# Editing a nanobody against an HTH tetR-type domain-containing protein

Target, an HTH tetR-type domain-containing protein: MIQEFYGGGESIFDSPEIKTKLKILHAVDKSLDRITISEICENADISRQTFYRHFKSKYDIPSWHTIFCRQFYLNEIGRTINWEIGYYQHLRLITQERDFYRKSIQYTINEPFGQTVIPESRKNVIFETLINWRHVNIDHNMRFLVETFSKLECEILNDWLRSERETDLTQWTNDLLSIVPVKLYKAMLIPPSDKKPKS

Starting nanobody binder, numbered sequentially along the chain: QVQLVESGGGMVQPGGSLRLSCAASGFTLSSYIMSWVRRAPGKGPEWVSYITSVHGVTIYADSVKGRFTISRDNAKNTLYLQMNSLKPEDTALYYCARLMLESLYYFDYWGQGTQVTVSS

In silico complex, binder last:
Amino acid sequence: MIQEFYGGGESIFDSPEIKTKLKILHAVDKSLDRITISEICENADISRQTFYRHFKSKYDIPSWHTIFCRQFYLNEIGRTINWEIGYYQHLRLITQERDFYRKSIQYTINEPFGQTVIPESRKNVIFETLINWRHVNIDHNMRFLVETFSKLECEILNDWLRSERETDLTQWTNDLLSIVPVKLYKAMLIPPSDKKPKS
Amino acid sequence: QVQLVESGGGMVQPGGSLRLSCAASGFTLSSYIMSWVRRAPGKGPEWVSYITSVHGVTIYADSVKGRFTISRDNAKNTLYLQMNSLKPEDTALYYCARLMLESLYYFDYWGQGTQVTVSS
């Protein structure tokens, strides 16, 4: 099930580190403010030493998972896929884990999810894509757009993950696309010669 | 049910113009990447142009740049291909196709096509 939704090679799920981190994530059955590390360890059948080998705090679990999920589709926008597919497939992937985010962060006061690490990681990937895959010269305006958009995208996705809003994935993909600045959107389009019709 | 119906093909002399239409029903055309694809006699499919969903950004194959224009009318749920300065090499069956979001790079619906023939 998890392999079906995360994309990439099956070898990524053979990693003991990834398997243990996912086991820890699924052991969180209530708000991060309320659950203790002892409870997480009991639920996951691991030692506290094993927990600390993977995470510095329980509040790092959602941040790690958010960045981990991006590698399959979101980070591929402008590299191997275009915006529409990348957003749709990413939203489909994280919809499967939405119960975790609502349980863990809906009522969490002490750890602002996605405020620093999440936007910075997204920004860095977008710049890497523009430079190394699209070969776009980054002027001042593009830098402003990438920096601002990375924060906005992360905040919107974070709010959606916490909400109880039912979502038509096609509709939500189109709503999300509407916030992408046209200049950035165009700069990350893959040329047609890199993509073939399959029919 | 999803349906795509192409029209506007015909016979035209080199240098002439045609406008193809694709009437879409059963879905909102602007919610998807839409493409024109052509199949010349004895050849496999060749994409011609596509238009992106929300932003409506247009992309063209090198062979048609500057001569063809893809557009859409969202109120009529209709896709268009304006073809100018037509060449004999443009002779083909032209299809309108919708990109499937659930599968990478797969078109899930096609029309039956409209024939364009460019000959003197």

All structures and binding outcomes here are computed predictions, not measurements.

(1) The variant carries Leu104→Lys and Tyr105→Asn in the binder's CDR3; predicted affinity rises over the starting design. Lys104 rests on target Ile81, where leucine met target Ile85. Asn105 keeps the hydrogen bond to the target's Thr80 backbone but gives up the ring's packing on target Ile81, Lys195 and Lys198, suggesting that the ring is dispensable. Both edits are carried forward.

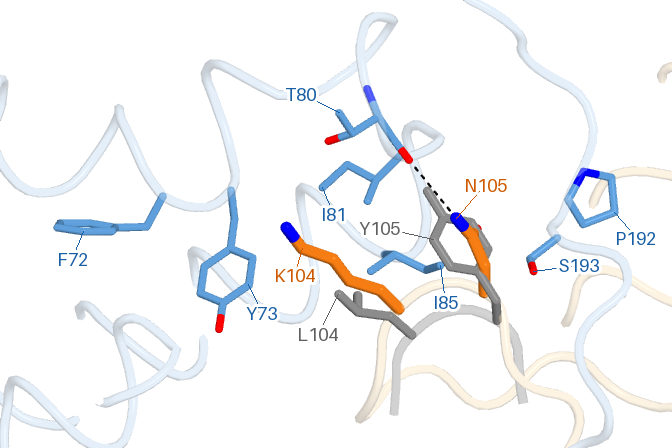
Leu104→Lys and Tyr105→Asn near target Thr80, Ile81 and Ile85, with old side chains gray, new ones orange and target residues blue. Here and below, any dashes link polar atoms that lie close in one sampled model; only those that persist from model to model count as bonds in the text.

(2) The predicted effect of binder edits Ser31→Thr, His55→Phe and Met100→Asp is better engagement than in the best design so far. In CDR2, Phe55 loses histidine's hydrogen bond to the target's Val180 backbone but still lies against target Val182 and Tyr185, which may prefer a nonpolar ring. Binder Thr31 packs against target Asn174, where serine made a hydrogen bond, and position 100 only grazes target Ile85 before and after. All three edits are kept.

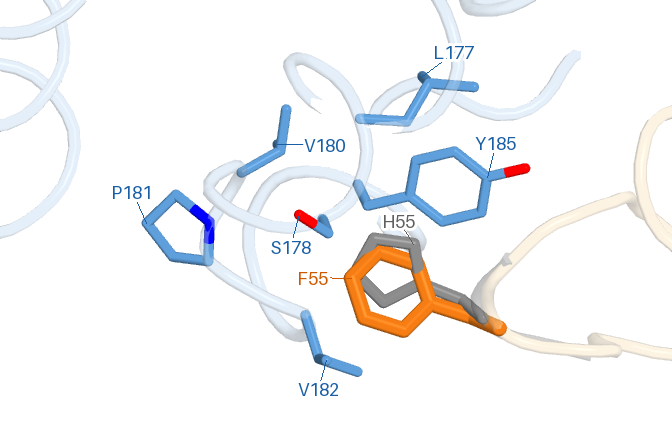
His55→Phe beside target Val180, Val182 and Tyr185.

(3) Val54→Phe and Leu101→Ile in the binder are expected to lower affinity sharply against the best design so far. Val54 sat among target Asn174, Leu177 and Ser178, and Leu101 against target Glu84, Ile85 and Tyr88. Extra bulk or altered branching may fit poorly, but the variant cannot be placed reliably and is dropped.

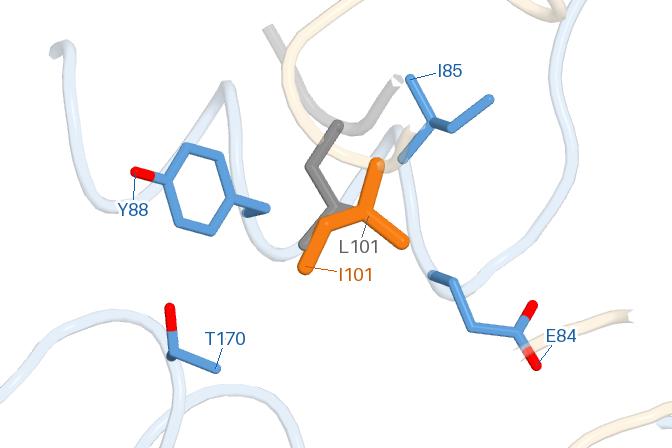
Leu101→Ile beside target Glu84, Ile85 and Tyr88.

(4) The modeled complex suggests that binder edits Leu29→Ile, Tyr50→Leu, Gly56→Asp and Phe107→Leu tighten binding over the best design so far. Tyr50 hydrogen-bonded to target Asn82 and the Ile190 backbone, while Phe107 only brushed target Pro197 and Lys198. Both new leucines meet target Pro192, and covering its nonpolar ring may outweigh the lost bonds. Binder positions 29 and 56 make no lasting contact in either form. All four edits are kept.

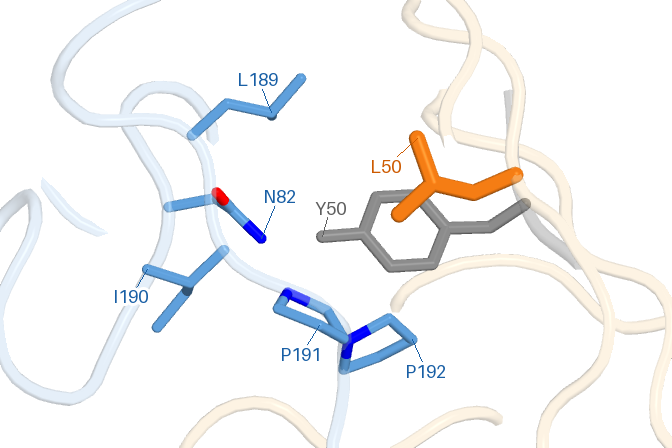
Tyr50→Leu beside target Asn82, Ile190 and Pro192.

(5) The variant carries Ser35→Phe, Leu50→Tyr and Thr52→Arg on the binder; predicted affinity falls far below the best design so far. No dependable pose emerges. Arginine may be too long and charged for the place Thr52 held against target Tyr185 and Leu189, and the new rings may crowd target Pro192. The edits are discarded.

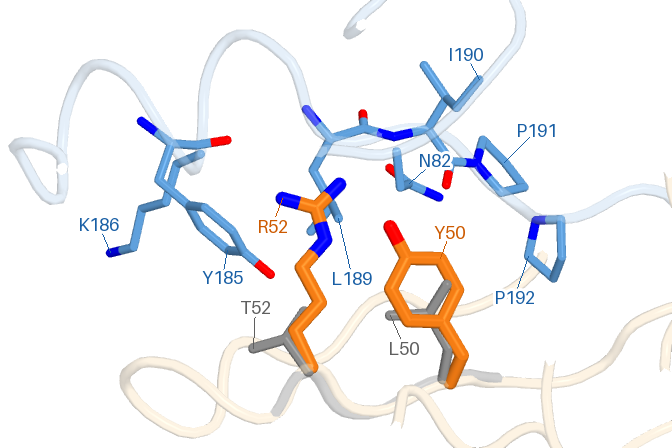
Thr52→Arg and Leu50→Tyr laid onto the earlier design's pose, near target Tyr185, Leu189 and Pro192.

(6) The predicted effect of binder edits Ser53→Tyr, Leu101→Tyr and Asn105→Phe is much poorer engagement than in the best design so far. Tyr53 loses serine's hydrogen bond to target Glu84, and Tyr101 the backbone bond to target Gln89. Asn105 had come to bond with the target backbone at Asn82, Pro191 and Ser193, whereas Phe105 only packs against target Thr80, Ile81 and Pro197. Aromatic bulk seems a poor exchange for these bonds, and no edit is kept.

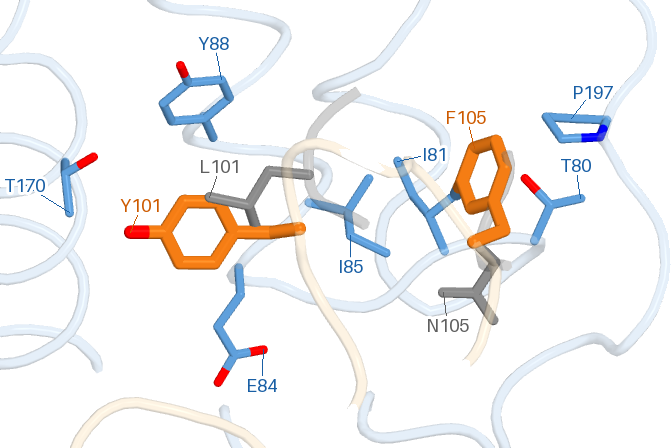
Asn105→Phe and Leu101→Tyr near target Ile81, Glu84 and Tyr88.

(7) Leu50→Tyr and Asn105→Asp in the binder are expected to lower affinity relative to the best design so far. Tyr50 still meets target Pro192 and adds a bond to the target's Ile190 backbone. Asp105 loses asparagine's packing and bonds, and merely grazes target Lys195. A plausible cause is that a carboxylate, unlike an amide, cannot donate hydrogen bonds to backbone carbonyls. Both edits are dropped.

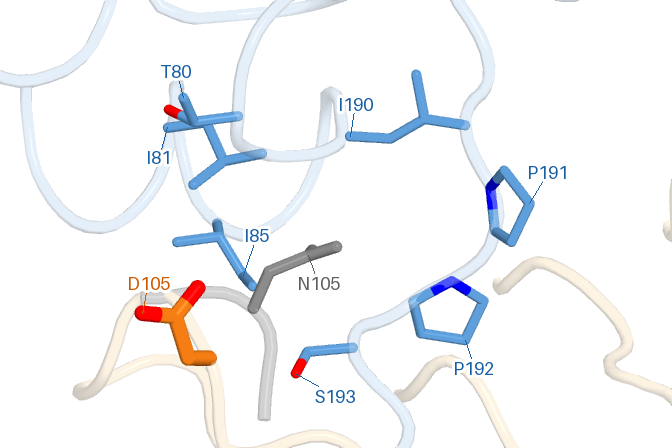
Asn105→Asp near target Ile81, Pro191 and Ser193.

(8) The modeled complex suggests that binder edits Ser53→Gly, Leu99→Tyr, Asp100→Phe and Leu101→Phe greatly loosen binding versus the best design so far. Glycine lacks the hydroxyl that bonded to target Glu84 and Asn174. Tyr99 gains target Pro192, but Phe101 leaves target Ile85, which Phe100 hardly reaches. Binder Glu102 also loses its salt bridge to target Arg92. The rings apparently cannot repay these losses, and the variant is set aside.

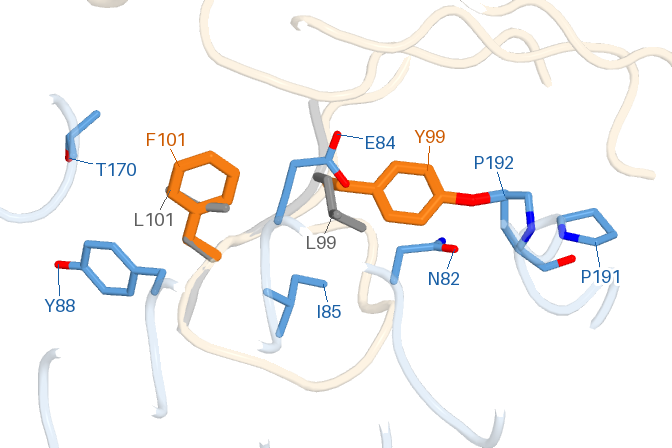
Leu101→Phe and Leu99→Tyr near target Ile85, Tyr88 and Pro192.

(9) The variant carries Tyr32→Asn, Ile33→Lys, Val54→Met and Leu99→Phe on the binder; predicted affinity drops steeply from the best design so far. In CDR1, Tyr32 lay on target Thr170, and Ile33 on target Asn82 and Glu84. Val54 met target Leu177 and Tyr185, and Leu99 target Ile85. The new pose is too uncertain to show which contacts suffer, and nothing is retained.

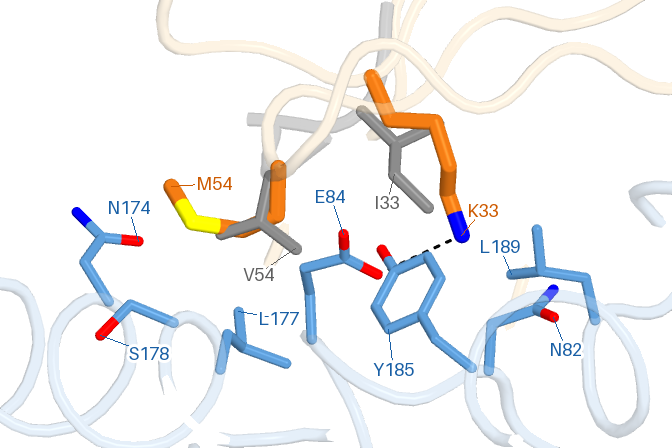
Val54→Met and Ile33→Lys near target Glu84, Leu177 and Tyr185.

(10) The predicted effect of binder edits Thr31→Pro, Thr52→Ile, Ser53→Ala and Phe55→Arg is far weaker engagement than in the best design so far. Without a trustworthy pose, any explanation is tentative. Alanine removes serine's hydrogen-bonding hydroxyl, and arginine brings charge where a ring covered target Val182 and Tyr185. The edits are dropped.

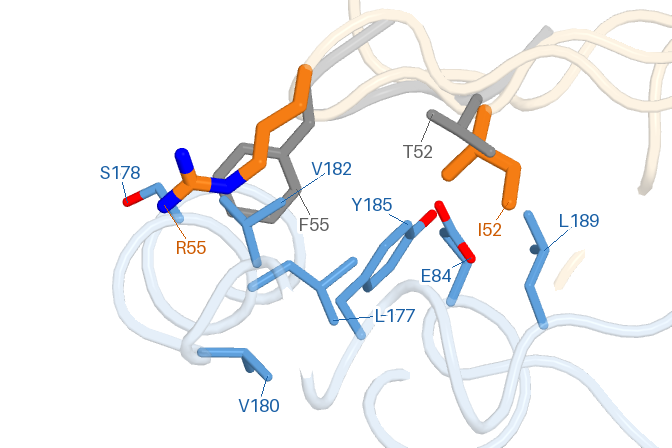
Phe55→Arg and Thr52→Ile laid onto the earlier design's pose, near target Val182, Tyr185 and Leu189.

(11) Ser53→Asp, Phe55→Met and Leu101→Asn in the binder are expected to leave affinity far below the best design so far. The variant finds no reliable placement. Asp53 may repel target Glu84, and polar Asn101 would probably cover target Ile85 and Tyr88 less well than leucine. None is kept.

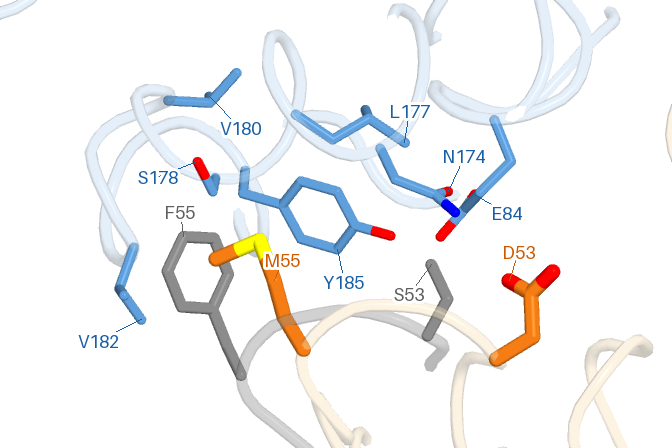
Phe55→Met and Ser53→Asp near target Glu84, Asn174 and Tyr185.

(12) The modeled complex suggests that binder edits Leu50→Tyr, Ser53→Ala and Asn105→Tyr greatly weaken binding versus the best design so far. Tyr50 again bonds to the target's Ile190 backbone, but Ala53 only skims target Glu84 and Asn174, and Tyr105 trades asparagine's contacts for packing on target Lys195. Lost hydrogen bonds at 53 and 105 are a likely cost. The variant is discarded.

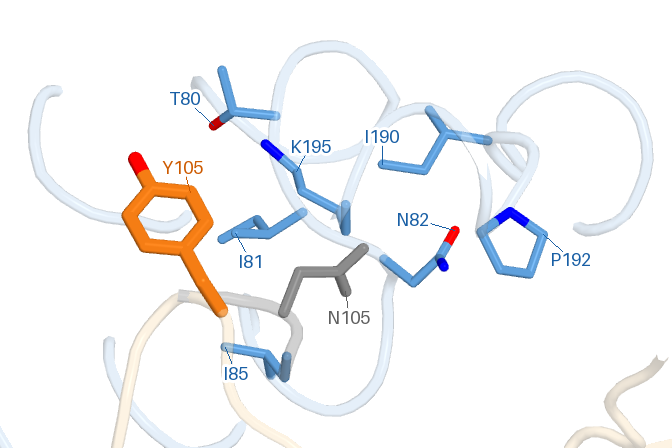
Asn105→Tyr near target Ile81, Asn82 and Lys195.

(13) The variant carries Ile33→Arg and Ser53→Asn on the binder; predicted affinity is much lower than in the best design so far. Arg33 gains a salt bridge to target Glu84, while Asn53 stops hydrogen-bonding to that residue but still bonds to target Asn174. Elsewhere, binder Ile59, Glu102 and Asn105 lose packing on target Pro191, Arg92 and Ile85, respectively. The larger side chains may shift the whole fit, and neither is kept.

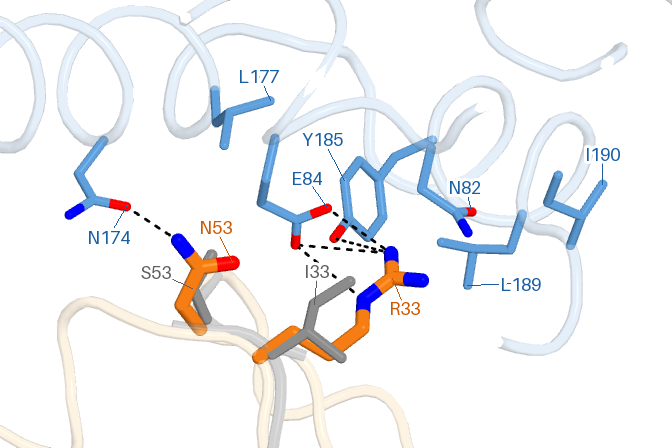
Ile33→Arg and Ser53→Asn near target Asn82, Glu84 and Asn174.

(14) The predicted effect of binder edits Tyr32→Thr and Leu99→Arg is a large loss of engagement from the best design so far. The new contacts cannot be modeled with confidence. Threonine may fall short of target Thr170, which tyrosine reached, and arginine puts charge where leucine met nonpolar target Ile85. Both are dropped.

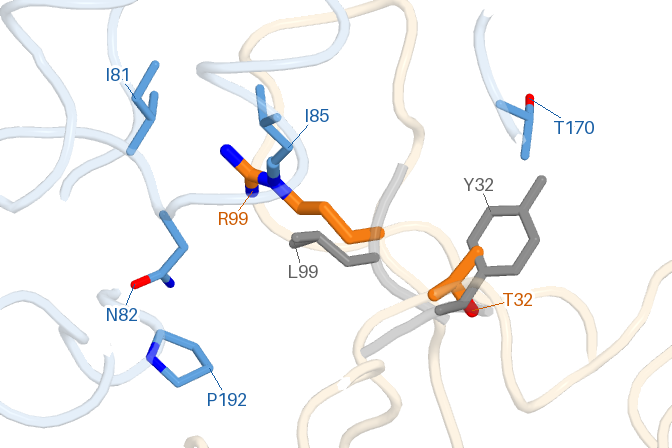
Leu99→Arg and Tyr32→Thr near target Ile85 and Thr170.

(15) Phe55→Met, Val57→Asn and Tyr106→Asn in the binder are expected to cut affinity sharply against the best design so far. Met55 keeps target Val182 but loses Ser178 and Tyr185, and Asn57 loses target Leu189. Asn106 barely reaches target Ser193, where tyrosine lay on it and on Lys195. Thinner packing probably explains the decline, and the edits are set aside.

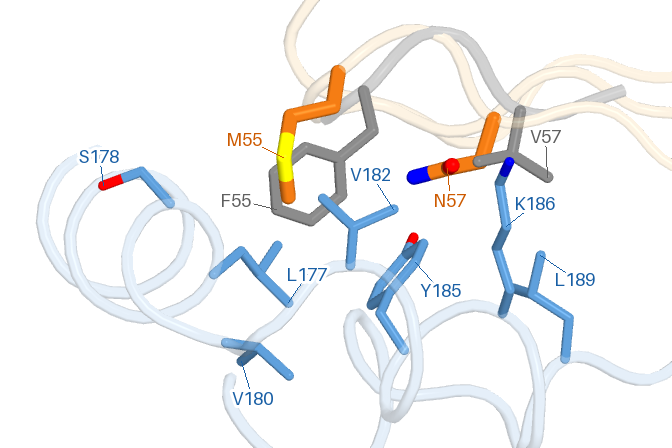
Val57→Asn and Phe55→Met near target Val182, Tyr185 and Leu189.

(16) Modeling suggests that binder edits Thr31→Ser, Phe55→Gly, Lys104→Leu and Asp108→Met greatly loosen binding versus the best design so far. No credible pose results. Thr31 bonded to target Asn174 through its backbone, and binder Lys104 and Asp108 made little or no contact. Removing the ring from target Val182 and Tyr185 is therefore the likeliest cause, though unproven. Nothing is carried forward.

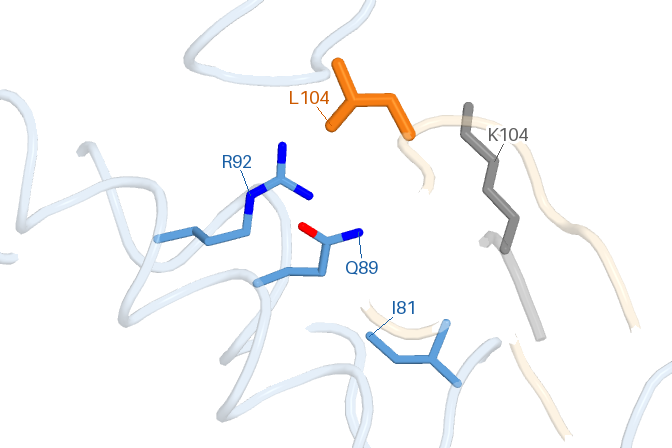
Lys104→Leu laid onto the earlier design's pose, near target Ile81, Gln89 and Arg92.

(17) The variant carries Leu101→Arg and Leu107→Trp on the binder; predicted affinity falls far short of the best design so far. Arg101 leaves target Glu84 and Ile85 and bonds to target Asn174, which loses its bonds to binder Thr31 and Ser53. Trp107 keeps target Pro192 and adds Pro197, apparently too little to compensate. Both edits are dropped.

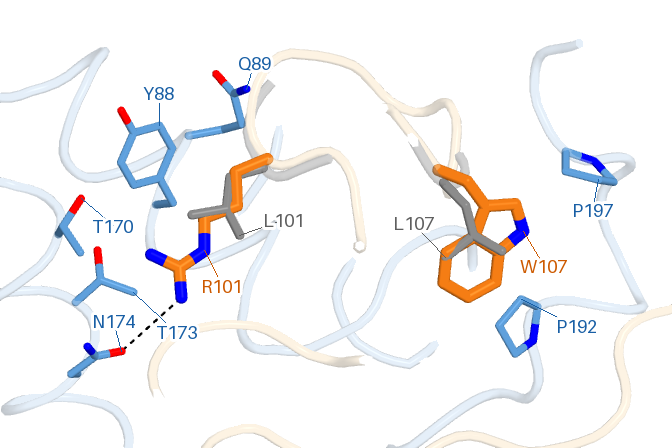
Leu101→Arg and Leu107→Trp near target Tyr88, Asn174 and Pro192.

The best design overall is variant 4, which includes the edits of variants 1 and 2. It is predicted to bind far better than the starting design, with moderate confidence in the modeled interface.

Final sequence: QVQLVESGGGMVQPGGSLRLSCAASGFTISTYIMSWVRRAPGKGPEWVSLITSVFDVTIYADSVKGRFTISRDNAKNTLYLQMNSLKPEDTALYYCARLDLESKNYLDYWGQGTQVTVSS

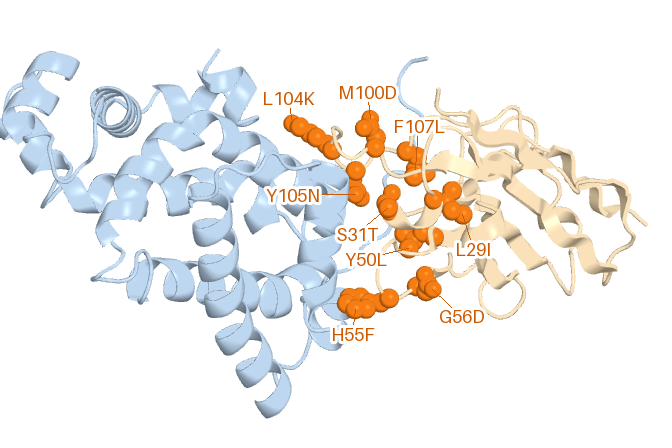
The final complex, with the target pale blue, the binder pale orange and side chains that differ from the start as orange spheres.

Because the edits always come in groups, preferences at single positions are inferences. In CDR2, the predictions favor mostly nonpolar cover for target Leu177, Val182, Tyr185 and Leu189: a ring at binder Phe55, supported by compact Thr52, Val54, Val57 and Ile59. They also favor the small hydroxyl of binder Ser53 between target Glu84 and Asn174. In CDR1, binder Thr31, Tyr32 and Ile33 meet target Asn174, Thr170 and Glu84, respectively.

In CDR3, the predictions favor binder Leu99 and Leu101 against target Ile85, an acid at binder Glu102 for target Tyr88 and Arg92, and a neutral amide at binder Asn105 for the target's loop backbone, with binder Tyr106 packing alongside. Leucines at binder positions 50 and 107 join framework Trp47 around target Pro192.

The predictions disfavor variants that replace binder Ser53, Phe55, Leu101 or Asn105, enlarge the compact contact residues, or bring charge onto nonpolar patches. Even a new salt bridge or hydrogen bond can accompany weaker predicted binding when the surrounding fit is lost.